A phenylalanine, large and oily, sat right beside a charged aspartate on one helix of the target, the DNA primase large subunit PriL from Thermoplasma acidophilum. The binder was a nanobody, changed step by step. Nothing here was measured: the structures were computed, and each change was judged by how its predicted interface compared with that of the best design so far, the current lead.

The target sequence: MILPDRKQILDRELIRRIADTTISGSGHSDGLSEYASIRKAAFAFVESAVLGDQAYSPIENAELAFIVWILAALDENIITARTIIKARDTVEKQLRLVEHYEDLEEFGSRLGIEISVFGEQIGKDHLYRIGVADFATYASRVTGSKYRLSNQIVREGYVYVDEDVMAKVLREAFVSFMFDTLDQIRKEDAIETIKSVLDDLEKIRESYRKAHNVRMIAGKGDASMFPPCMKEIIKNLESGVNVSHMGRLALASFLHKAGYSEDEIVPYFRNAPDFDENITRYQIKHISGEISGTEYTPPKCETMRSNHLCYMDDDPLCHREWMKHPLTYYEVKRRNRKIR

The starting nanobody: QLQLQESGPGLVKPSETLSLTCTVSGGSISSGGYYWGWIRQPPGKGLEWIGHIYYSGRTYYNPSLENRVTISVDTSKNQFSLKLSSVTAADTAVYYCARETYFGSFDYRGQGTLVTVSS

Computed backbone of the complex, before any changes:
């Protein structure tokens, strides 16, 4: 299980030893073989995150430490985001598999979170206790009414929660721990420390660029005709920026109604930090009516505005009194292009 | 629920320094995983990203503004601030403070404050 240790992660001498371990043509000692395995697993984890591989990839503290230095040296916002999301999801799965409650309490302690197992007082659905301040900080990052403080049992400055809520709170605290720790490493220091593996860093960048280029090729039609709201959602997805569920639904239903096939729509989501191809294809099939029998229409402009998805800016067509729907925008733009 | 509120003078003279403060309530500025940013919208134009700060003090600025911009944070007051020096009429805009995800999206934004640069 990952037990976060900022001092171990920031141990530049350890990271240098892991980076400098040779694989080729040398008599590896058992200690050197261990470091080589750690380095290899760390690079594989980052690459799988960049490629959107959803497979569970268990890692230990030493791999996590080296992953942080890879991210610091790369200094690529989207690679960092995808890798931390994958690490977050790994941690959430590990937290659900904890056999000894002391390990859970130690995990919380290393993140600076007041958490304990307290199940005998309330029952199995409320086995865990989190300090109110910590719950308020991290549960706010989790979507859903289940995670709101108003829906919890609160006693004497503590929130009593089930395993699901506990895991979600701790995973969000782990994200904060990762960013706080990464922030302490200067890019120049990371590059110097792991300079013996710079070729492997460039392989990661190449994998990202290839994934990006595949998305660009998959586009059909002229995206310049899309309304500003859809262009902004696409830009955010491409940049690895988190897009709300409503934003993703709006884009998928818009592309479907614009005549894009499932295979043409999926690439628009492939660069999202939390991309899951199976879930995305299911959602597209649901929107298209293949599963539900009912085709979804993208939200009208009023609904886009109320969900903070409208980016009409100074676009003269968006400011027309009769412009009520993103599909109407697209139709008008396509008609005007034909006249040109 | 997290709320952000801009404050500062609505009128600034040319060549002076525009100074705004964002007060964060309903959440802590000191929690990692987020950046605290400033954006602006000149009349009739699009949103322009000014820069952001991590609660540790590490800053990132729009290259077009970086020689005039200072963003700072006061974690004890749960506030962060913008200073834009040597302003001109081109700096007249609605200024927003916002919480920025590490992906660059803004999930919470203030209502905005108009700052007019005029003699």
């Amino acid at each position: 299980m990952i037990l976060p240790d900022r001092k171990q992660i920031l141990d530049r001498e350890l990271i240098r030893r892991i980076a400098d371990t040779t694989i080729s043509g040398s008599g590896h000692s058992d200690g050197l073989s261990e470091y080589a395995s750690i380095r290899k697993a760390a690079f594989a984890f980052v690459e799988s995150a960049v490629l959107g591989d959803q497979a569970y990839s268990p890692i230990e503290n030493a791999e996590l430490a080296f992953i942080v230095w890879i991210l610091a040296a790369l200094d690529e916002n989207i690679i960092t985001a995808r890798t931390i999301i994958k690490a977050r999801d790994t941690v959430e799965k590990q937290l659900r598999l904890v056999e000894h409650y002391e390990d859970l309490e130690e995990f919380g302690s290393r993140l600076g979170i007041e958490i304990s197992v307290f199940g005998e007082q309330i029952g199995k659905d409320h086995l865990y206790r989190i300090g109110v301040a910590d719950f308020a900080t991290y549960a706010s990052r989790v979507t859903g009414s289940k995670y709101r403080l108003s829906n919890q049992i609160v006693r004497e400055g503590y929130v009593y929660v089930d395993e699901d809520v506990m895991a979600k709170v701790l995973r969000e605290a782990f994200v904060s721990f990762m960013f706080d720790t990464l922030d302490q490493i200067r890019k120049e220091d990371a590059i110097e420390t792991i300079k013996s593996v710079l070729d492997d860093l460039e392989k990661i960048r190449e994998s990202y660029r290839k994934a990006h280029n595949v998305r660009m090729i998959a586009g059909k039609g002229d995206a310049s005709m899309f309304p500003p709201c859809m262009k902004e959602i696409i830009k955010n997805l491409e940049s690895g920026v988190n897009v709300s569920h409503m934003g993703r639904l709006a884009l998928a239903s818009f592309l479907h109604k614009a005549g894009y096939s499932e295979d043409e729509i999926v690439p628009y989501f492939r660069n999202a930090p939390d991309f899951d191809e199976n879930i995305t294809r299911y959602q597209i099939k649901h929107i298209s009516g293949e599963i539900s029998g009912t085709e979804y229409t993208p939200p009208k402009c009023e609904t886009m505005r109320s969900n903070h998805l409208c980016y009409m800016d100074d676009d003269p067509l968006c400011h027309r009194e009769w412009m009520k729907h993103p599909l109407t925008y697209y139709e008008v733009k396509r008609r005007n292009r034909k006249i040109r | 629920q997290l709320q952000l509120q801009e404050s500062g003078p609505g009128l600034v003279k040319p060549s002076e320094t525009l100074s705004l403060t964002c007060t964060v309530s309903g959440g802590s500025i000191s929690s990692g995983g987020y950046y605290w940013g400033w954006i602006r919208q000149p009349p009739g134009k699009g949103l322009e990203w000014i820069g952001h700060i991590y609660y540790s003090g590490r800053t990132y600025y729009n290259p077009s503004l970086e020689n005039r911009v200072t963003i700072s944070v006061d974690t004890s007051k749960n506030q962060f601030s913008l200073k834009l020096s040597s302003v001109t009429a081109a700096d007249t805009a609605v200024y927003y403070c916002a919480r920025e995800t590490y992906f660059g999206s803004f999930d919470y934004r203030g209502q905005g404050t108009l700052v007019t640069v005029s003699s």

Numbering runs sequentially along each chain, with no antibody scheme. Every change was made in the nanobody, which began without a reliable predicted placement on PriL.

Step 1 combined R58I in the CDR2 loop with F103W in CDR3. Neither old residue had assignable contacts. Once both changes were made, the predicted interaction was as poor as before. The nanobody still found no settled position, and the start remained the lead.

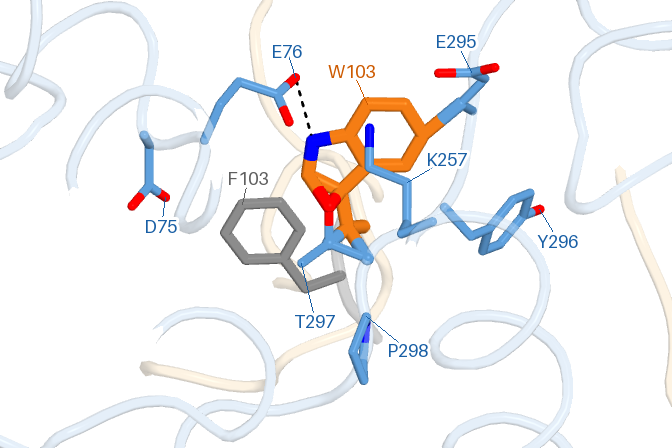
F103W near target Y296 and T297, with the old binder overlaid on the new pose, the old side chain in gray, the new in orange and target residues in blue. Throughout, dashed lines are the polar contacts of just the one model drawn; only those that persist from model to model count as bonds in the text.

Step 2 tried Y55R in CDR2 with F103L and S105Y in CDR3, again with no known contacts to lose. Against the current lead, the variant tied on predicted affinity. It was equally adrift and was dropped.

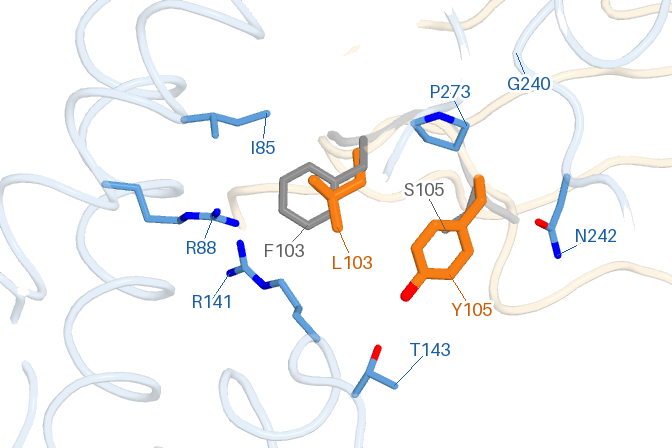
F103L and S105Y, with target I85, R88 and R141.

Step 3 paired F103L with G104S in the still unplaced CDR3. The computed outcome was strongly positive for binding, and this became the lead. L103 rested against target I85, a natural hydrophobic pairing, while S104 had no consistent partner. Serine may have helped by making the loop less flexible, though neither change was tested alone.

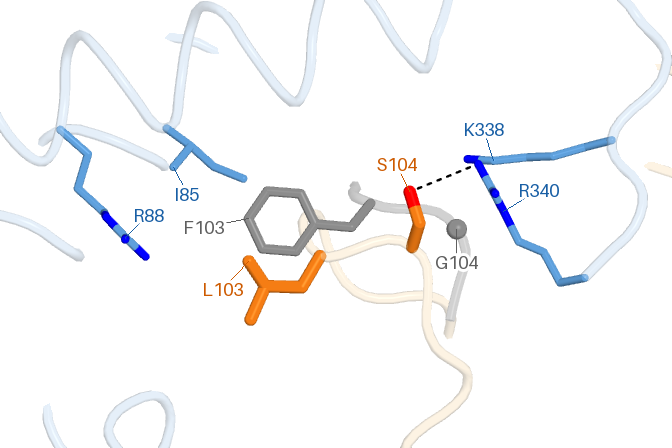
F103L and G104S, with target I85 and R88.

Step 4 made R58W and S104G. S104 had been free, but R58 had leaned on target D183 and hydrogen-bonded to the backbone of D183 and I185. Introducing the pair gave much looser predicted binding, with no dependable pose. Tryptophan probably could not replace arginine's long, flexible hydrogen-bonding arm, although the glycine may also have mattered.

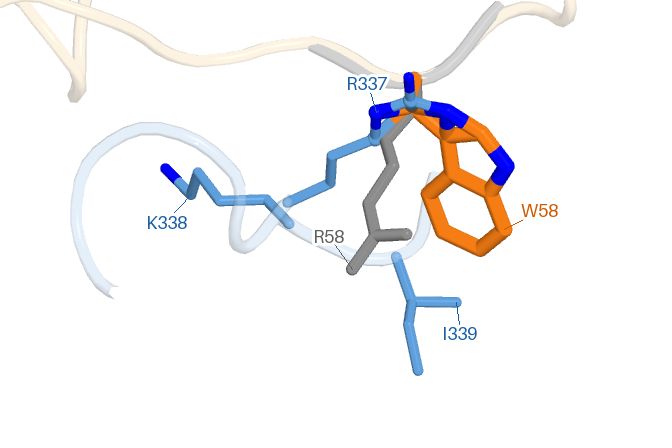
R58W, with target R337, K338 and I339.

Step 5 joined S104G to Y60W in CDR2, where Y60 had only grazed target D75 and N77. The mutant's predicted binding was roughly preserved, and the lead stayed. W60 brushed N77, and G104 brushed target R281 and K285. The nanobody shifted, trading R58's contacts for new ones through its framework, which may have evened things out.

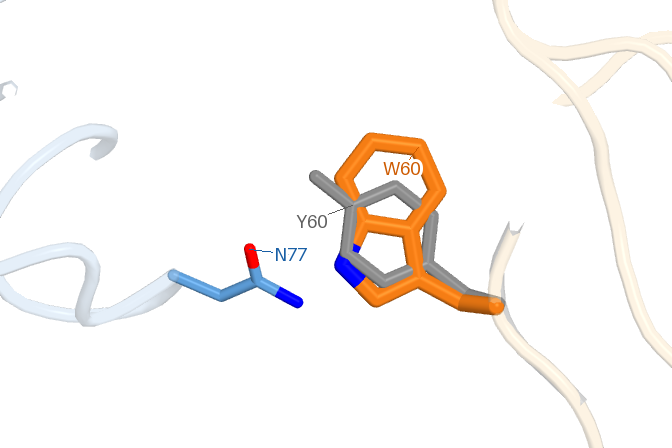
Y60W, with target N77.

Step 6 made S104G and S105D, replacing two serines without regular partners. With these in place, the modelled interaction stayed about level, so neither was kept. D105 sat near target D274, an awkward meeting of negative charges. In the shifted pose, new hydrogen bonds from the nanobody's Y34 to target T137 and S140 perhaps offset this and the contacts lost by its R58 and Y102.

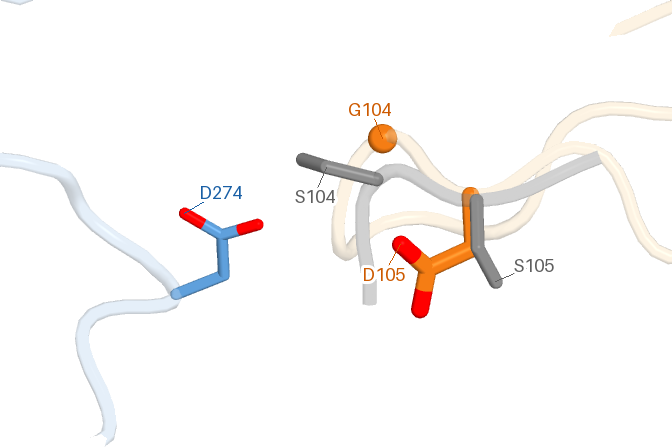
S104G and S105D, with target D274.

Step 7 coupled S104G with R58Y, again replacing the arginine that held target D183 and I185. Against the current lead, the variant lost heavily on predicted affinity. No clear placement survived, suggesting that tyrosine substituted no better than tryptophan had.

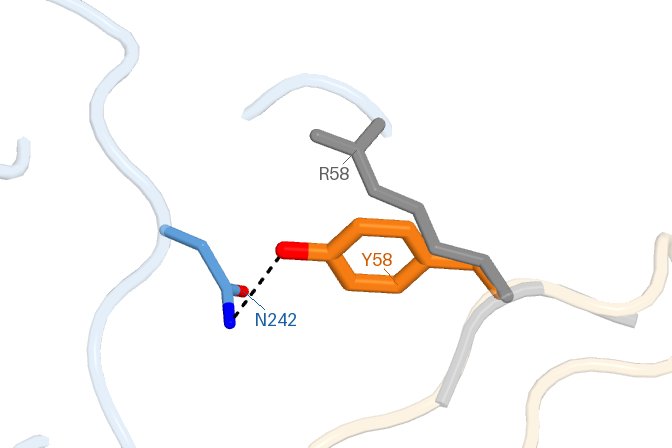
R58Y, with target N242.

Step 8 put S104G together with Y60R, at the tyrosine that skimmed target D75 and N77. The computed effect on binding was large and positive, and both changes were carried forward. In an adjusted pose, R60 formed a salt bridge with D75 and a hydrogen bond to N77, while G104 just reached target N242. Only position 60 distinguished this from step 5, so a positive charge apparently suited this acidic spot better than an aromatic ring.

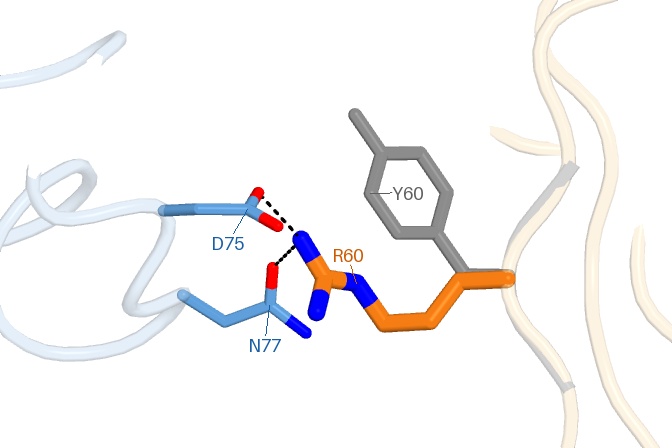
Y60R, with target D75 and N77.

Step 9 tried S105Y and Y108H, at two CDR3 positions without lasting contacts. Introducing them probably loosened predicted binding, and the lead held. Y105 met target Y296 and H108 stayed free. The pose moved, adding some contacts but pulling R58 off target D183 and L103 off target I85, possibly a poor trade.

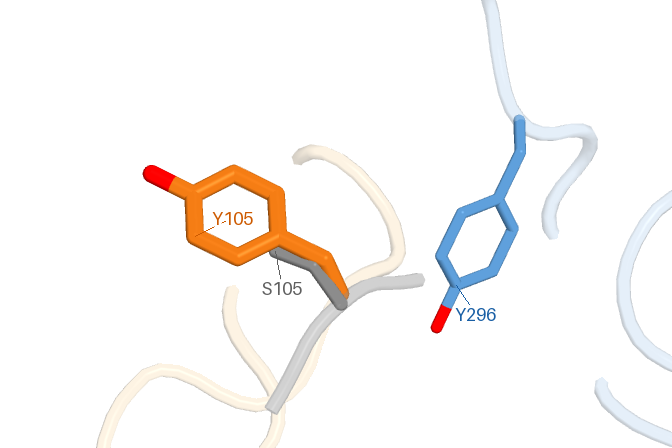
S105Y, with target Y296.

Step 10 combined G33F and Y34D in CDR1 with R58N. G33 had grazed target S176 and F179, Y34 had lain against target R141, and R58 against D183. The mutant's predicted binding was sharply diminished, and its placement became uncertain. Crowding at 33 or the shorter side chains at 34 and 58 could each have been responsible.

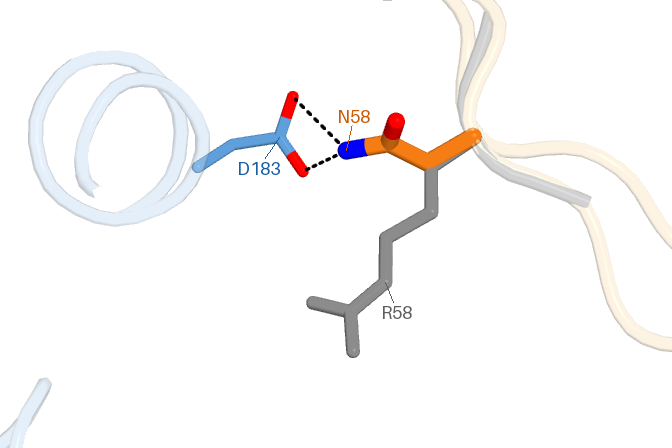
R58N, with target D183.

Step 11 made S31E, R58H, R60Y and Y102F across all three loops. On the target, S31 had brushed R141, R58 had touched D183, and R60 had held D75 and N77. Y102 had nestled among I85, V175 and F179 and hydrogen-bonded to R88. Once all four were made, the predicted interaction was about as strong as in the lead, which stayed. The pose was different, however: H58 lay on target S176 and F179, F102 occupied a patch including target I78 and Y208, and E31 and Y60 made only glancing contact. The tie therefore said little about these changes in the lead's own pose.

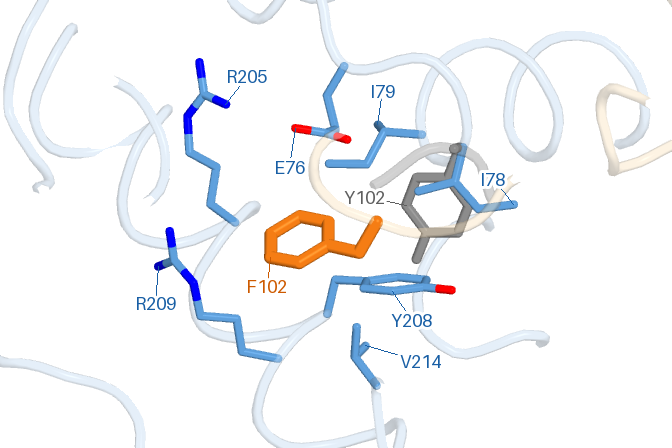
Y102F, with target I78, R205, Y208 and V214.

Step 12 brought Y55H, S105W, Y108S and the framework change N62E. Of the old residues, only Y55 had a steady partner, touching and hydrogen-bonding to target D180. Computed against the current lead, the result was positive for binding, and all four were adopted. The nanobody took a different pose, with W105 against target L249, Q283 and I287. H55 kept the D180 hydrogen bond, while E62 and S108 stayed free. A broad ring covering a largely hydrophobic patch was a plausible explanation, but it was never isolated.

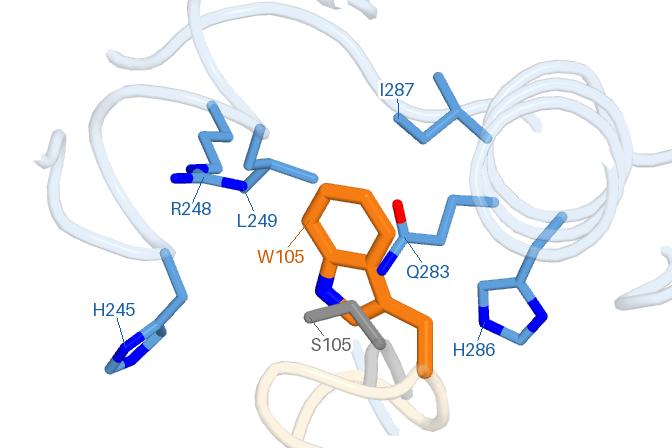
S105W, with target L249, Q283 and I287.

Step 13 made Y54V in CDR2 and D107N in CDR3. Y54 had covered target F179, D180 and D183 and hydrogen-bonded to D180, while D107 had touched target H245. Introducing the pair led to far looser predicted binding, with no trustworthy pose. Valine lacks both tyrosine's ring and its hydroxyl, a likely cost, though losing the charge at 107 may have contributed.

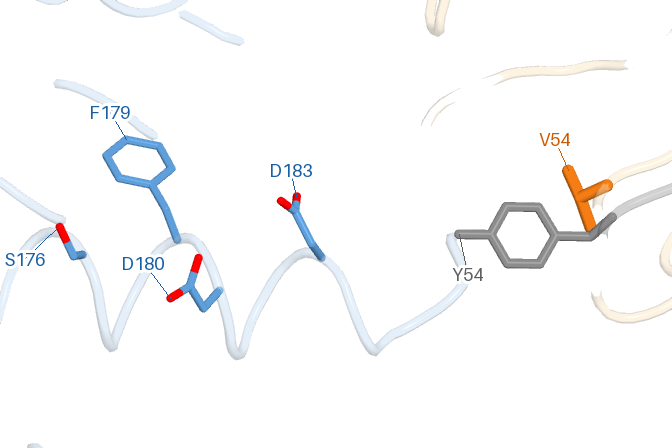
Y54V, with target F179, D180 and D183.

Step 14 tried E62N, L103M and G104S. E62 had been free and G104 had skimmed target H286. L103 had contacted target I78, A81, L249 and Y296, its backbone hydrogen-bonding to H286 and Y296. The mutant's predicted binding was enhanced, making it the lead. M103 settled among target A81, H245 and L249, S104 rested on H286, and N62 remained free. Neighboring Y102 gained contact with target I85 and V175. Flexible methionine and serine may together have seated the loop better.

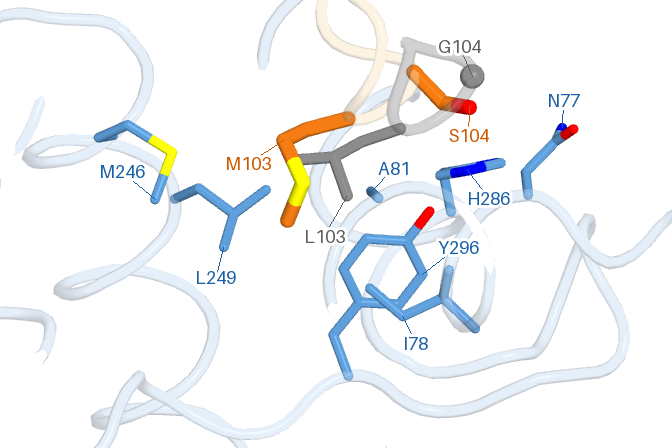
L103M and G104S, with target A81, L249 and H286.

Step 15 made S104G, F106Y and S108K in CDR3. S104 had touched target H286, F106 had lain on target Y282 and Q283, and S108 had no partner. With these changes made, the predicted interaction was undermined. Y106 kept the old contacts and K108 found none, while G104 only grazed target H286 and Y296. The nanobody's Y34 and Y54 also lost some packing. The missing serine was one suspect among the three changes.

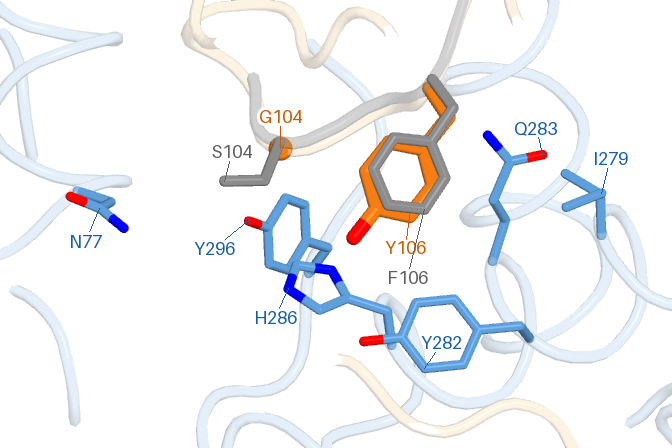
F106Y and S104G, with target Y282, Q283 and H286.

Step 16 paired T101S with S104G, at CDR3 residues resting on target H245 and H286, respectively. Against the current lead, the variant lost badly on predicted affinity. S101 still reached H245, but G104 scarcely met H286. Despite gains elsewhere, R58 lost its salt bridge to target D183, and Y34 slipped off target R141. Trimming both side chains may have slackened the loop and disturbed the wider fit.

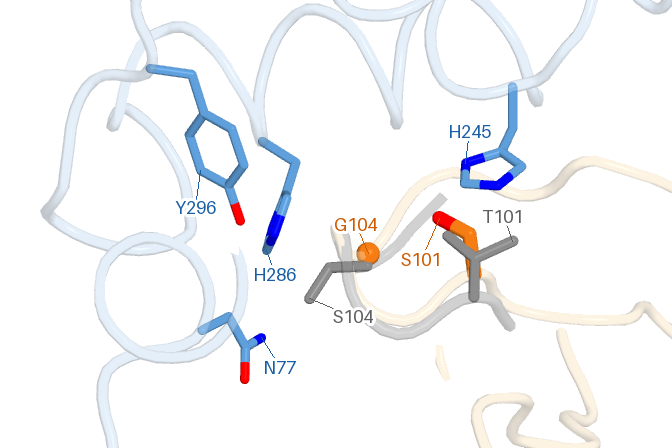
T101S and S104G, with target H245 and H286.

Step 17 made the single change G32E in CDR1, where glycine's backbone had hydrogen-bonded to target R141 and S176. The computed outcome was strongly negative for binding, leaving no convincing pose. Glutamate might seem a good partner for R141, but such a close backbone approach probably left no room for it.

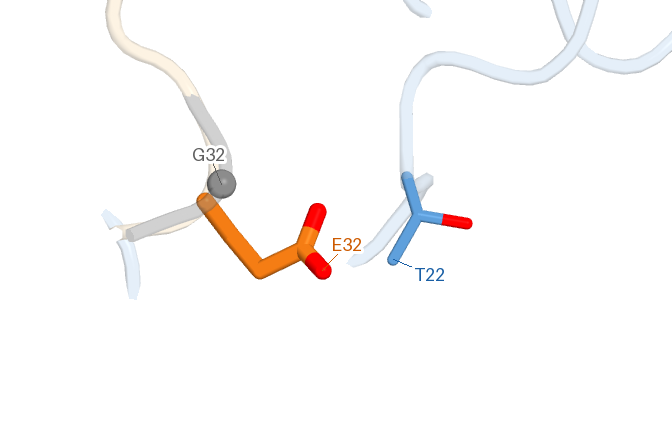
G32E, with target T22.

Step 18 tested Y102V alone. The tyrosine had contacted target A81, I85, V175 and F179. Introducing valine gave much looser predicted binding. It reached only A81 and F179, while R58 lost its salt bridge and F106 its hold on target Q283. Being hydrophobic was apparently not enough without the ring's reach.

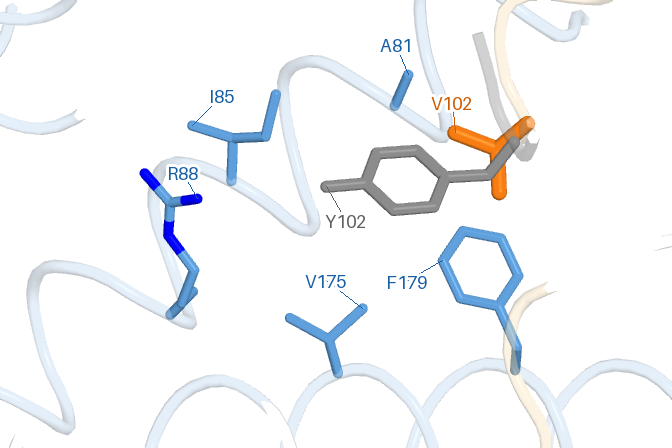
Y102V, with target A81, I85, V175 and F179.

The best design was the one from step 14, carrying Y55H, Y60R, F103M, G104S, S105W and Y108S. It had a confidently modelled interface and was predicted to bind far better than the start.

Its sequence: QLQLQESGPGLVKPSETLSLTCTVSGGSISSGGYYWGWIRQPPGKGLEWIGHIYHSGRTRYNPSLENRVTISVDTSKNQFSLKLSSVTAADTAVYYCARETYMSWFDSRGQGTLVTVSS

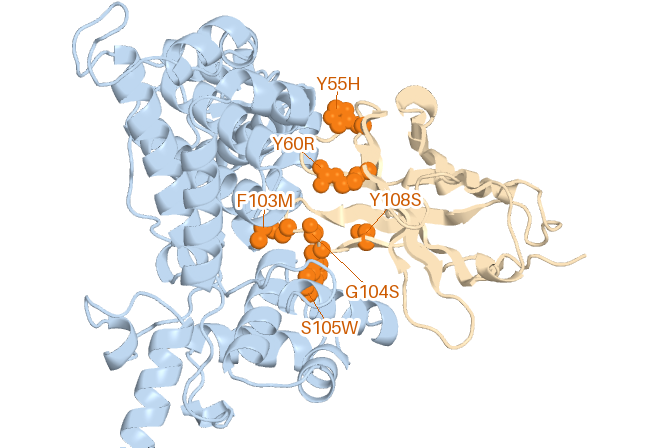
The whole final complex, with PriL in pale blue, the nanobody in pale orange and side chains that differ from the start as orange spheres.

The predictions favored a CDR3 with large hydrophobic side chains: Y102 across the target patch around I85 and F179, M103 and W105 around target H245 and L249, and F106 on target Y282 and Q283. Among them, the small T101 and S104 rested on the target's histidines. Glycine at 104 was acceptable in earlier poses, but both variants that restored it to the best design fared worse.

Toward the target's acidic residues, the predictions favored hydrogen-bond donors and positive charges in CDR2: Y54 and H55 at D180, S56 and R58 at D183, and R60 at D75. In CDR1 they favored keeping glycine at 32, with Y34 against target R141. The framework took part too, with I39, L47 and W49 covering target I279 and Y282, and R109 pairing with target D276. The clearest things to avoid were glutamate at 32 and shrinking Y102. On the weaker evidence of combined changes, the predictions also argued against shrinking Y54 or putting tryptophan or tyrosine at 58.